The starting design is an antibody Fv directed at a bacterial transcriptional regulator of the XRE family.

Target: MNSEQRLRIIEEKLGATGMTINVWAKNAELDHRIVEDLIAGKLRGTHGIALNARKKMEEFFGPIFEP

Starting design: VH: EVQLVESGGGLVQPGGSLRLSCAASGFTLSLIQMHWVRQAPGKGLEWVASILAIGGFISYADSVKGRFTISADTSKNTAYLQMNSLRAEDTAVYYCARADNGKPPGSGFAYWGQGTLVTVSS VL: DIQMTQSPSSLSASVGDRVTITCRASQSISNYLAWYQQKPGKAPKLLIYSASTLQSGVPSRFSGSRSGTDFTLTISSLQPEDFATYYCQQLNDVPYTFGQGTKVEIK

Predicted starting complex, target first:
């Protein structure tokens, strides 16, 4: 799944709730820059803080990252 | 048809407590962010708190943090605002509101209740 | 917090006039800006969302635009029913701040 497809899914799910990604990240207690980098494909999210963010994102948005 | 109906307003002494209700119909309240917005007499609009019940996501304005608690009861499709340690400056009409679903993120509040008046006075 | 500076605070205009109300955000809010109309004793009514998208059922004489952090609500030909107070609101981040409002009076 490329970054454009990932963003489209995220924006569709956020629109259903009324939140922006900024508000979602704040409420999930995540660094919005890490979230943005994961969306853009600048981070893979295989370890540490990025893995935690990746897991929280998939819990809410569904499977949006490659295994 | 989406409807929001606030209740629970009234007169209360400073330092007192009051619980407002926002009864929702025509949608599942827990699936969309719900908001409380207040307006002091003759003044502008002030956002107070928001909840997305399904995610447990809650946010407060600094002016009410530690005194107000927003919650939802999904079985009753109702949101609540518990207001404690009330002050004269909390006197306002309190509205509940929500965005329209199926719109882009951050699309503003398309649905509002009629409001309920809270007066904090000796 | 994101501050929304709305101007003017009030204005008087005649039926048929073009009316312009502005809001400036203290930082970037993308297009996450809404405009509301409120009449005395009533709840606010959403006019415009996403800075420039007209809400369903709102007359086409209302329009919104964005230039950077400056946002404009325009009423192209003021009608008697447009007597109201208008608010902008940013929805980029909590707190979801409103402008202080603009009261429009019709002569």
């Amino acid at each position: 799944m490329n970054s454009e497809q990932r963003l489209r899914i995220i924006e569709e799910k956020l629109g259903a709730t009324g939140m922006t990604i900024n508000v979602w990240a704040k409420n999930a207690e995540l660094d919005h820059r890490i979230v943005e980098d994961l969306i853009a494909g600048k981070l893979r999210g295989t370890h540490g803080i990025a893995l935690n963010a990746r897991k929280k994102m998939e819990e809410f948005f569904g499977p949006i990252f490659e295994p | 048809e989406v409807q929001l109906v606030e209740s629970g307003g009234g007169l209360v002494q400073p330092g007192g407590s009051l619980r407002l209700s926002c009864a929702a119909s025509g949608f599942t309240l827990s699936l969309i962010q719900m908001h409380w917005v207040r307006q002091a007499p003759g003044k502008g609009l002030e956002w107070v708190a928001s909840i997305l019940a399904i995610g447990g996501f809650i946010s407060y304005a600094d002016s009410v943090k530690g005194r107000f608690t927003i919650s939802a009861d999904t079985s009753k499709n109702t949101a609540y605002l518990q207001m404690n340690s009330l002050r004269a400056e909390d006197t306002a009409v309190y509205y509940c509101a929500r965005a329209d679903n199926g719109k882009p993120p951050g699309s503003g509040f398309a649905y509002w209740g009629q409001g309920t008046l809270v007066t904090v006075s000796s | 917090d994101i501050q929304m500076t709305q101007s003017p605070s009030s204005l008087s205009a005649s039926v048929g006039d073009r009316v312009t109300i502005t809001c400036r955000a203290s930082q970037s809010i993308s297009n996450y800006l809404a405009w509301y109309q409120q009449k005395p004793g009533k709840a606010p009514k959403l006019l415009i969302y996403s800075a420039s998208t007209l809400q369903s059922g709102v007359p086409s004489r209302f329009s919104g635009s964005r230039s950077g952090t400056d946002f404009t609500l325009t009423i192209s030909s003021l009608q008697p029913e447009d007597f109201a107070t208008y608010y902008c609101q940013q929805l980029n981040d909590v707190p979801y701040t409103f402008g202080q409002g603009t009261k429009v009076e019709i002569k």

H: and L: mark heavy- and light-chain residues, target residues have no prefix, and numbering runs sequentially along each chain. All structures and effects on binding come from computational prediction, not measurement.

The Fv sits across two helices and the G18–T20 loop between them. H:I32, H:Q33 and H:L52 gather around T17 and M19, H:F57 lies against M19, W24, N27 and F60, and H:P105 rests on the first helix. The light chain covers T20, N22, V23 and K26. Each mutant is compared with the parent sequence, the best design so far.

## Mutant 1

Does H:L31→V with L:Y96→M do anything to binding at all? Not really, the pair is predicted to be neutral, and the parent sequence stays. Leucine and valine alike only graze A16 and T17 from CDR-H1. In CDR-L3, methionine brushes V23 where tyrosine packed against it, so that contact can apparently loosen at little cost.

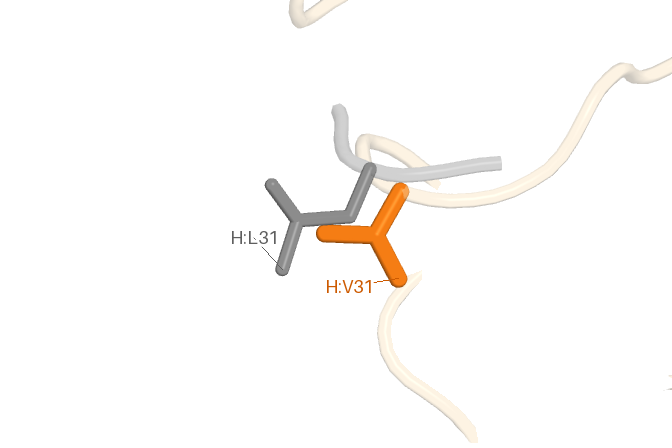
H:L31→V, with no target residue near enough to draw; close-ups show old side chains in gray, new ones in orange and target residues in blue. In every panel, a dashed line is a polar contact in that particular model; the description keeps to bonds found in a majority of the models.

## Mutant 2

Would you expect H:P105→T with L:V94→W to improve, impair or maintain binding? They likely impair it. Threonine in CDR-H3 keeps L14 but trades proline's E11 and G15 contacts for M19 and T20. Tryptophan in CDR-L3 holds K26 but leaves V23. H:Q33 also loses M19, and the H:I58 backbone loses its hydrogen bond to N27. Either mutation could be responsible.

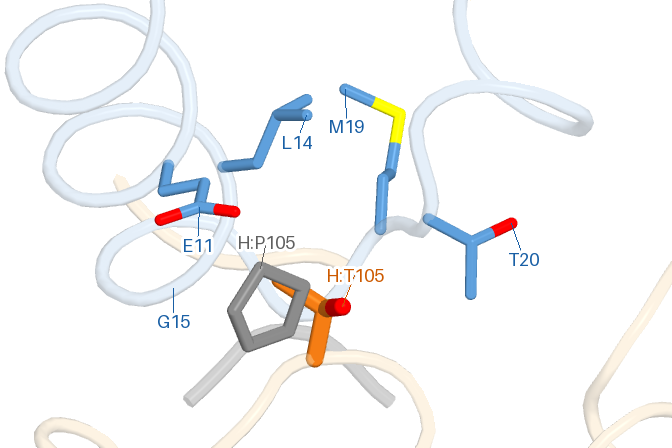
H:P105→T beside E11, L14, G15, M19 and T20.

## Mutant 3

Does L:Y32→W improve binding to the target? No, predicted binding gets worse. Both rings pack against T20 from CDR-L1, so the larger one gains no new partner, while the distant H:I58 bond to N27 disappears. Extra bulk may nudge the Fv, though the local contacts leave the decline unexplained.

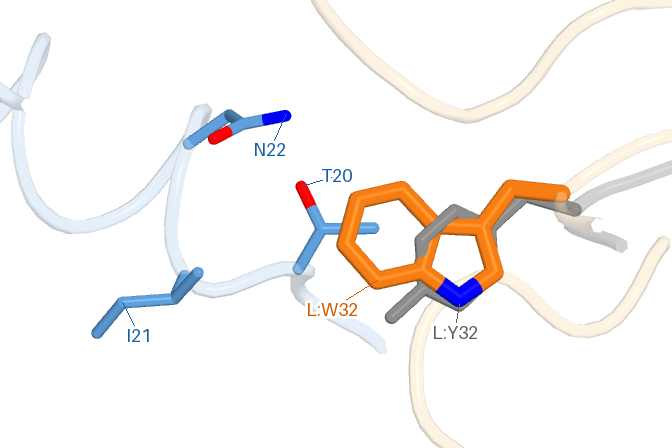
L:Y32→W near T20, I21 and N22.

## Mutant 4

Does H:F57→N have any effect on binding? Yes, it is predicted to weaken it. Phenylalanine in CDR-H2 spans M19, W24, N27 and F60, whereas asparagine reaches only M19, and neighbouring H:I58 loses its bond to N27. A small polar amide is probably a poor cover for this largely hydrophobic patch.

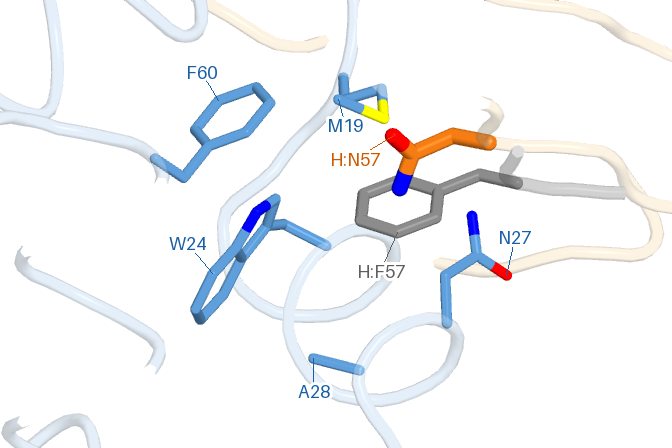
H:F57→N with M19, W24, N27, A28 and F60.

## Mutant 5

Are L:D93→G and L:Y96→R likely to improve, impair or maintain binding? They likely impair it severely, and the model finds no reliable way to seat the Fv. These CDR-L3 mutations remove the aspartate that forms a salt bridge with K26 and put a positive charge where tyrosine met nonpolar V23. Both are plausible causes.

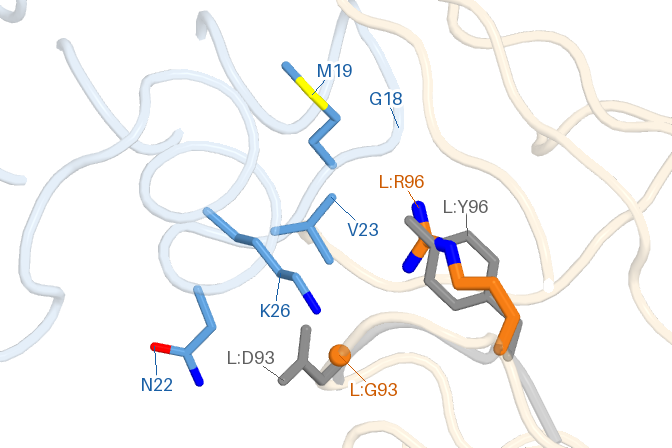
L:D93→G and L:Y96→R near G18, M19, N22, V23 and K26.

## Mutant 6

Does H:G106→T improve binding? No, the prediction is worse. Glycine skims the G18–T20 loop, but threonine makes no lasting contact. Adjacent H:P105 lets go of E11 and G15, and the H:I58 bond to N27 is lost. Glycine may allow a CDR-H3 shape that a branched side chain hinders.

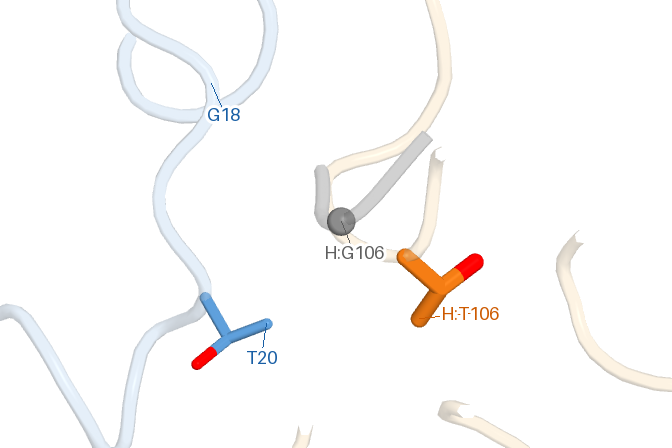
H:G106→T next to G18 and T20.

## Mutant 7

Do L:Y32→H and L:L91→H change binding at all? Not really, the computed result is about level, and neither is kept. Histidine at L:32 packs against T20 as tyrosine did, and L:91 in CDR-L3 remains at the fringe of T20. Together with the tryptophan result, this suggests L:32 suits a modest ring.

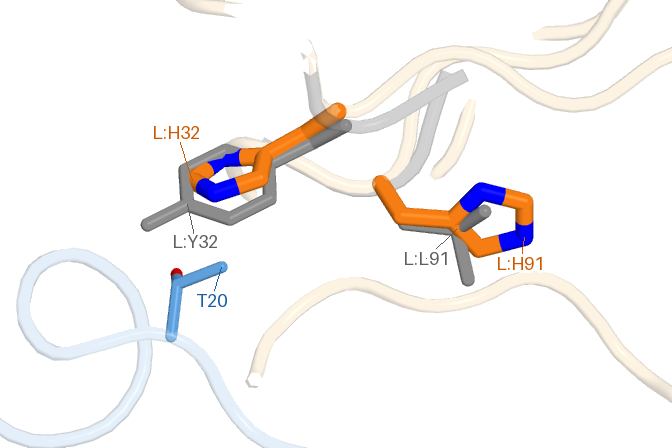
L:Y32→H and L:L91→H around T20.

## Mutant 8

Would you estimate that L:V94→E improves, impairs or maintains binding? It likely improves it, and this mutant becomes the parent sequence. Glutamate keeps valine's V23 packing and backbone hydrogen bond to K26, gives up packing on K26, and adds a hydrogen bond to N27. Its carbon stem and polar tip seem suited to this mixed surface.

Elsewhere, H:F57 gains A28 and H:N101 gains A16. The H:I58 bond to N27 goes here too, so losing it need not make a design worse.

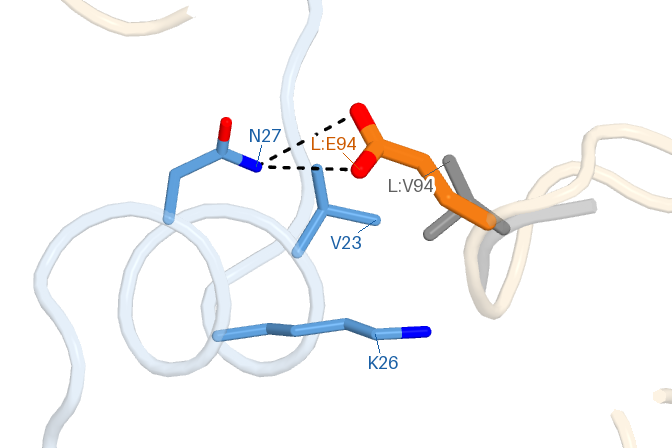
L:V94→E with V23, K26 and N27.

## Mutant 9

Does H:F57→I with H:I58→E improve binding? No, modelled binding is far worse. Isoleucine retains N27 but loses M19, W24 and A28, while H:58 only grazes N27 before and after. H:L52 also loses F60, and L:E94 its bond to N27. Hydrophobicity alone may not replace a broad ring, although the glutamate could share the blame.

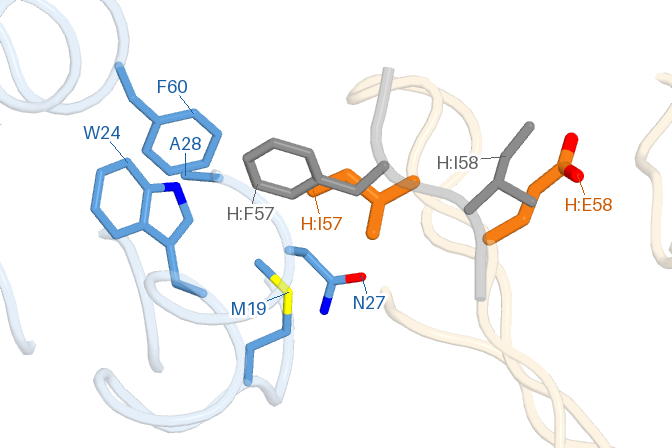
H:F57→I and H:I58→E near M19, W24, N27, A28 and F60.

## Mutant 10

Do H:L52→P and L:Y96→R do anything to binding? Yes, they are predicted to weaken it greatly, leaving no dependable bound arrangement. Proline replaces a leucine that packed against T17 and F60, and may distort CDR-H2. Arginine again replaces the tyrosine on V23. It is common to both mutants that lose their placement, which makes it suspect, but it is not tested alone.

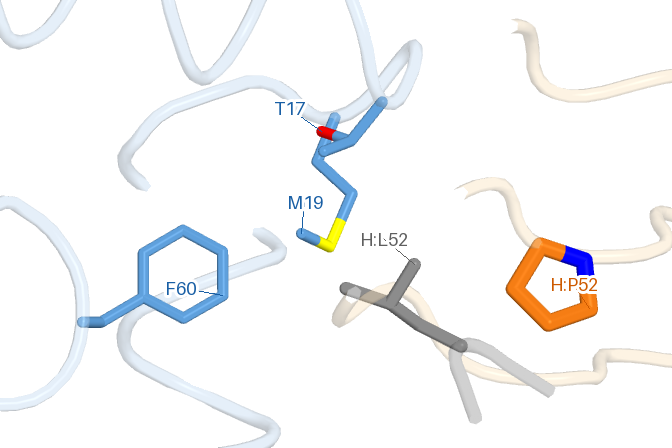
H:L52→P beside T17, M19 and F60.

## Mutant 11

Should H:L31→E with H:G55→A improve, impair or maintain binding? The pair likely improves it, and both mutations enter the parent sequence. Glutamate at H:31 is as peripheral to A16 and T17 as leucine was. In CDR-H2, alanine's methyl group turns a glancing approach to F60 into packing. That is the visible gain, but the two contributions cannot be separated.

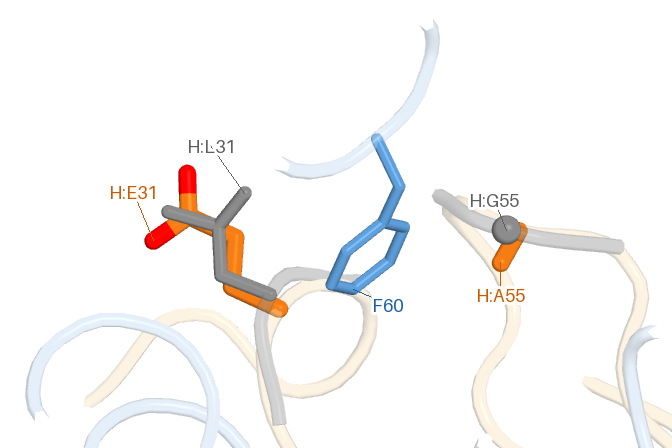
H:L31→E and H:G55→A, with F60 drawn.

## Mutant 12

Do H:K103→G and L:L91→D improve binding? Yes, in the prediction, and both are carried forward. H:103 in CDR-H3 still only skims G15, and L:91 stays marginal to T20 while losing its faint touch on V23. L:D93 gains packing on N22, and H:P105 loses G15. These small shifts hardly explain the gain, which may involve loop shape or the more negative charge.

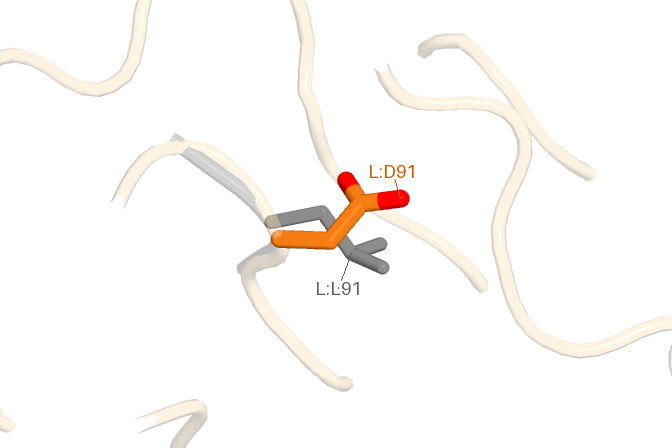
L:L91→D, with no target residue within drawing range.

## Mutant 13

Does H:F57→Q with L:N92→R affect binding at all? Yes, a large weakening is predicted. Glutamine keeps only N27 of the phenylalanine's partners. Arginine in CDR-L3 preserves the backbone hydrogen bond to T20 but merely packs against N22, where asparagine made a hydrogen bond. The L:D93 salt bridge with K26 also breaks. Both chains lose contacts, so both mutations may contribute.

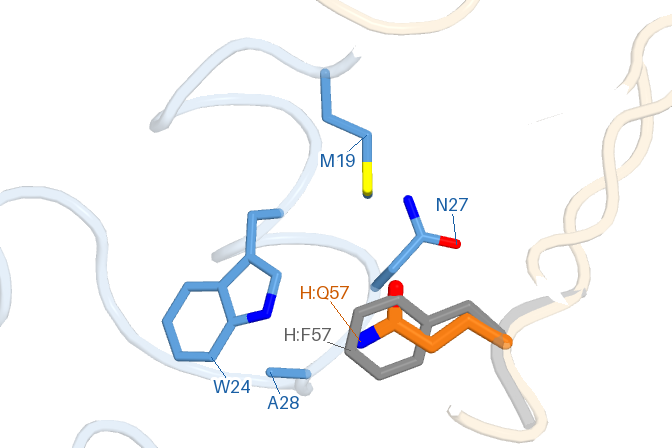
H:F57→Q with M19, W24, N27 and A28.

## Mutant 14

Would you expect H:L52→W and H:A55→Y to improve, impair or maintain binding? They likely impair it heavily. Tryptophan keeps leucine's contacts with T17, M19 and F60, and tyrosine keeps F60 while adding a hydrogen bond to K13. H:P105 regains G15, and H:G106 gains a backbone bond to G18.

However, H:Q33 loses its backbone-to-backbone hydrogen bond with T17, and L:D93 leaves N22. The large rings may shift how the Fv sits, at a cost the new contacts do not repay.

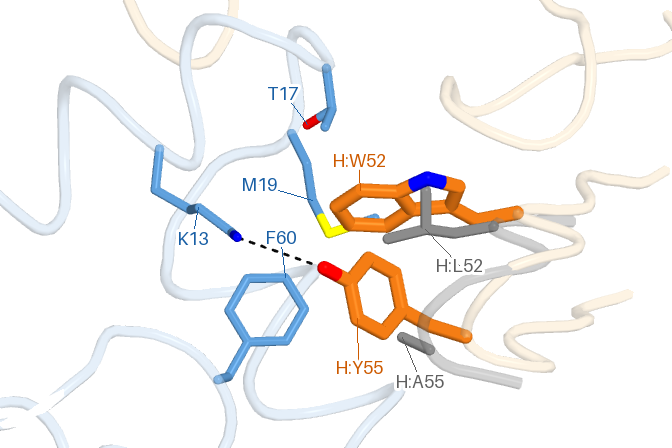
H:L52→W and H:A55→Y among K13, T17, M19 and F60.

## Mutant 15

Does H:N101→R improve binding? No, it is computed to be roughly neutral, so the parent sequence stands. Asparagine in CDR-H3 packs against A16, while arginine hydrogen-bonds to that residue's backbone. One contact seems to substitute for the other.

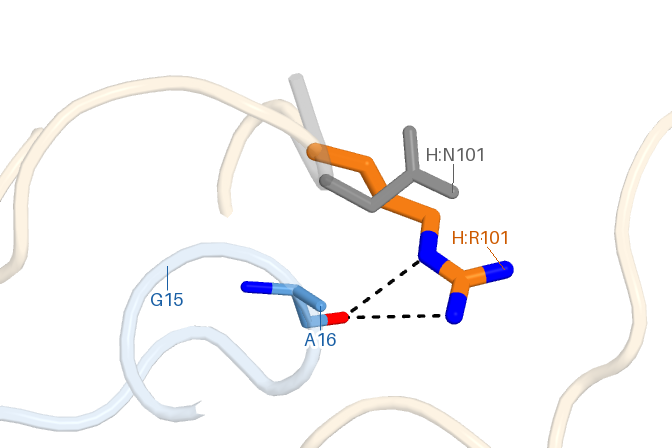
H:N101→R near G15 and A16.

## The final design

The best design is mutant 12, which carries H:L31→E, H:G55→A, H:K103→G, L:L91→D and L:V94→E. Its predicted binding is far better than the starting design's, and its interface is modelled with confidence.

Final design: VH: EVQLVESGGGLVQPGGSLRLSCAASGFTLSEIQMHWVRQAPGKGLEWVASILAIAGFISYADSVKGRFTISADTSKNTAYLQMNSLRAEDTAVYYCARADNGGPPGSGFAYWGQGTLVTVSS VL: DIQMTQSPSSLSASVGDRVTITCRASQSISNYLAWYQQKPGKAPKLLIYSASTLQSGVPSRFSGSRSGTDFTLTISSLQPEDFATYYCQQDNDEPYTFGQGTKVEIK

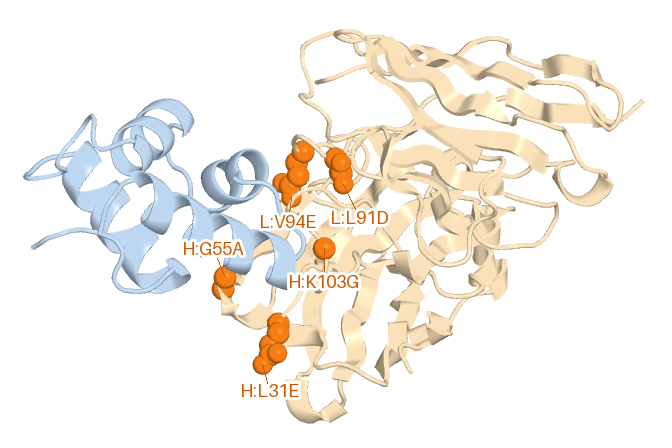
The final complex, with the target pale blue, the binder pale orange and side chains that differ from the start as orange spheres.

## What this target wants

The predictions favor an aromatic ring at H:57 over M19, W24, N27 and A28, since every mutant replacing this phenylalanine fares worse. Nearby they favor moderate nonpolar side chains, H:L52 and H:A55, against F60. H:I32 and the H:Q33 backbone hold T17, while H:P105, followed by glycine, meets E11 and L14.

On the light chain they favor polar and acidic partners for the second helix: L:N92 for N22, L:D93 for K26 and L:E94 for N27. Only the last has support from a lone mutation. A modest ring at L:32 covers T20, and an uncharged side chain at L:96 faces V23. The peripheral H:E31, H:G103 and L:D91 belong to favored pairs, with their own effects unresolved.

The predictions discourage tryptophan at L:32 and threonine at H:106. On evidence from paired mutations only, they also discourage arginine at L:92 or L:96, tryptophan at L:94, proline at H:52, and large rings at H:52 and H:55 together.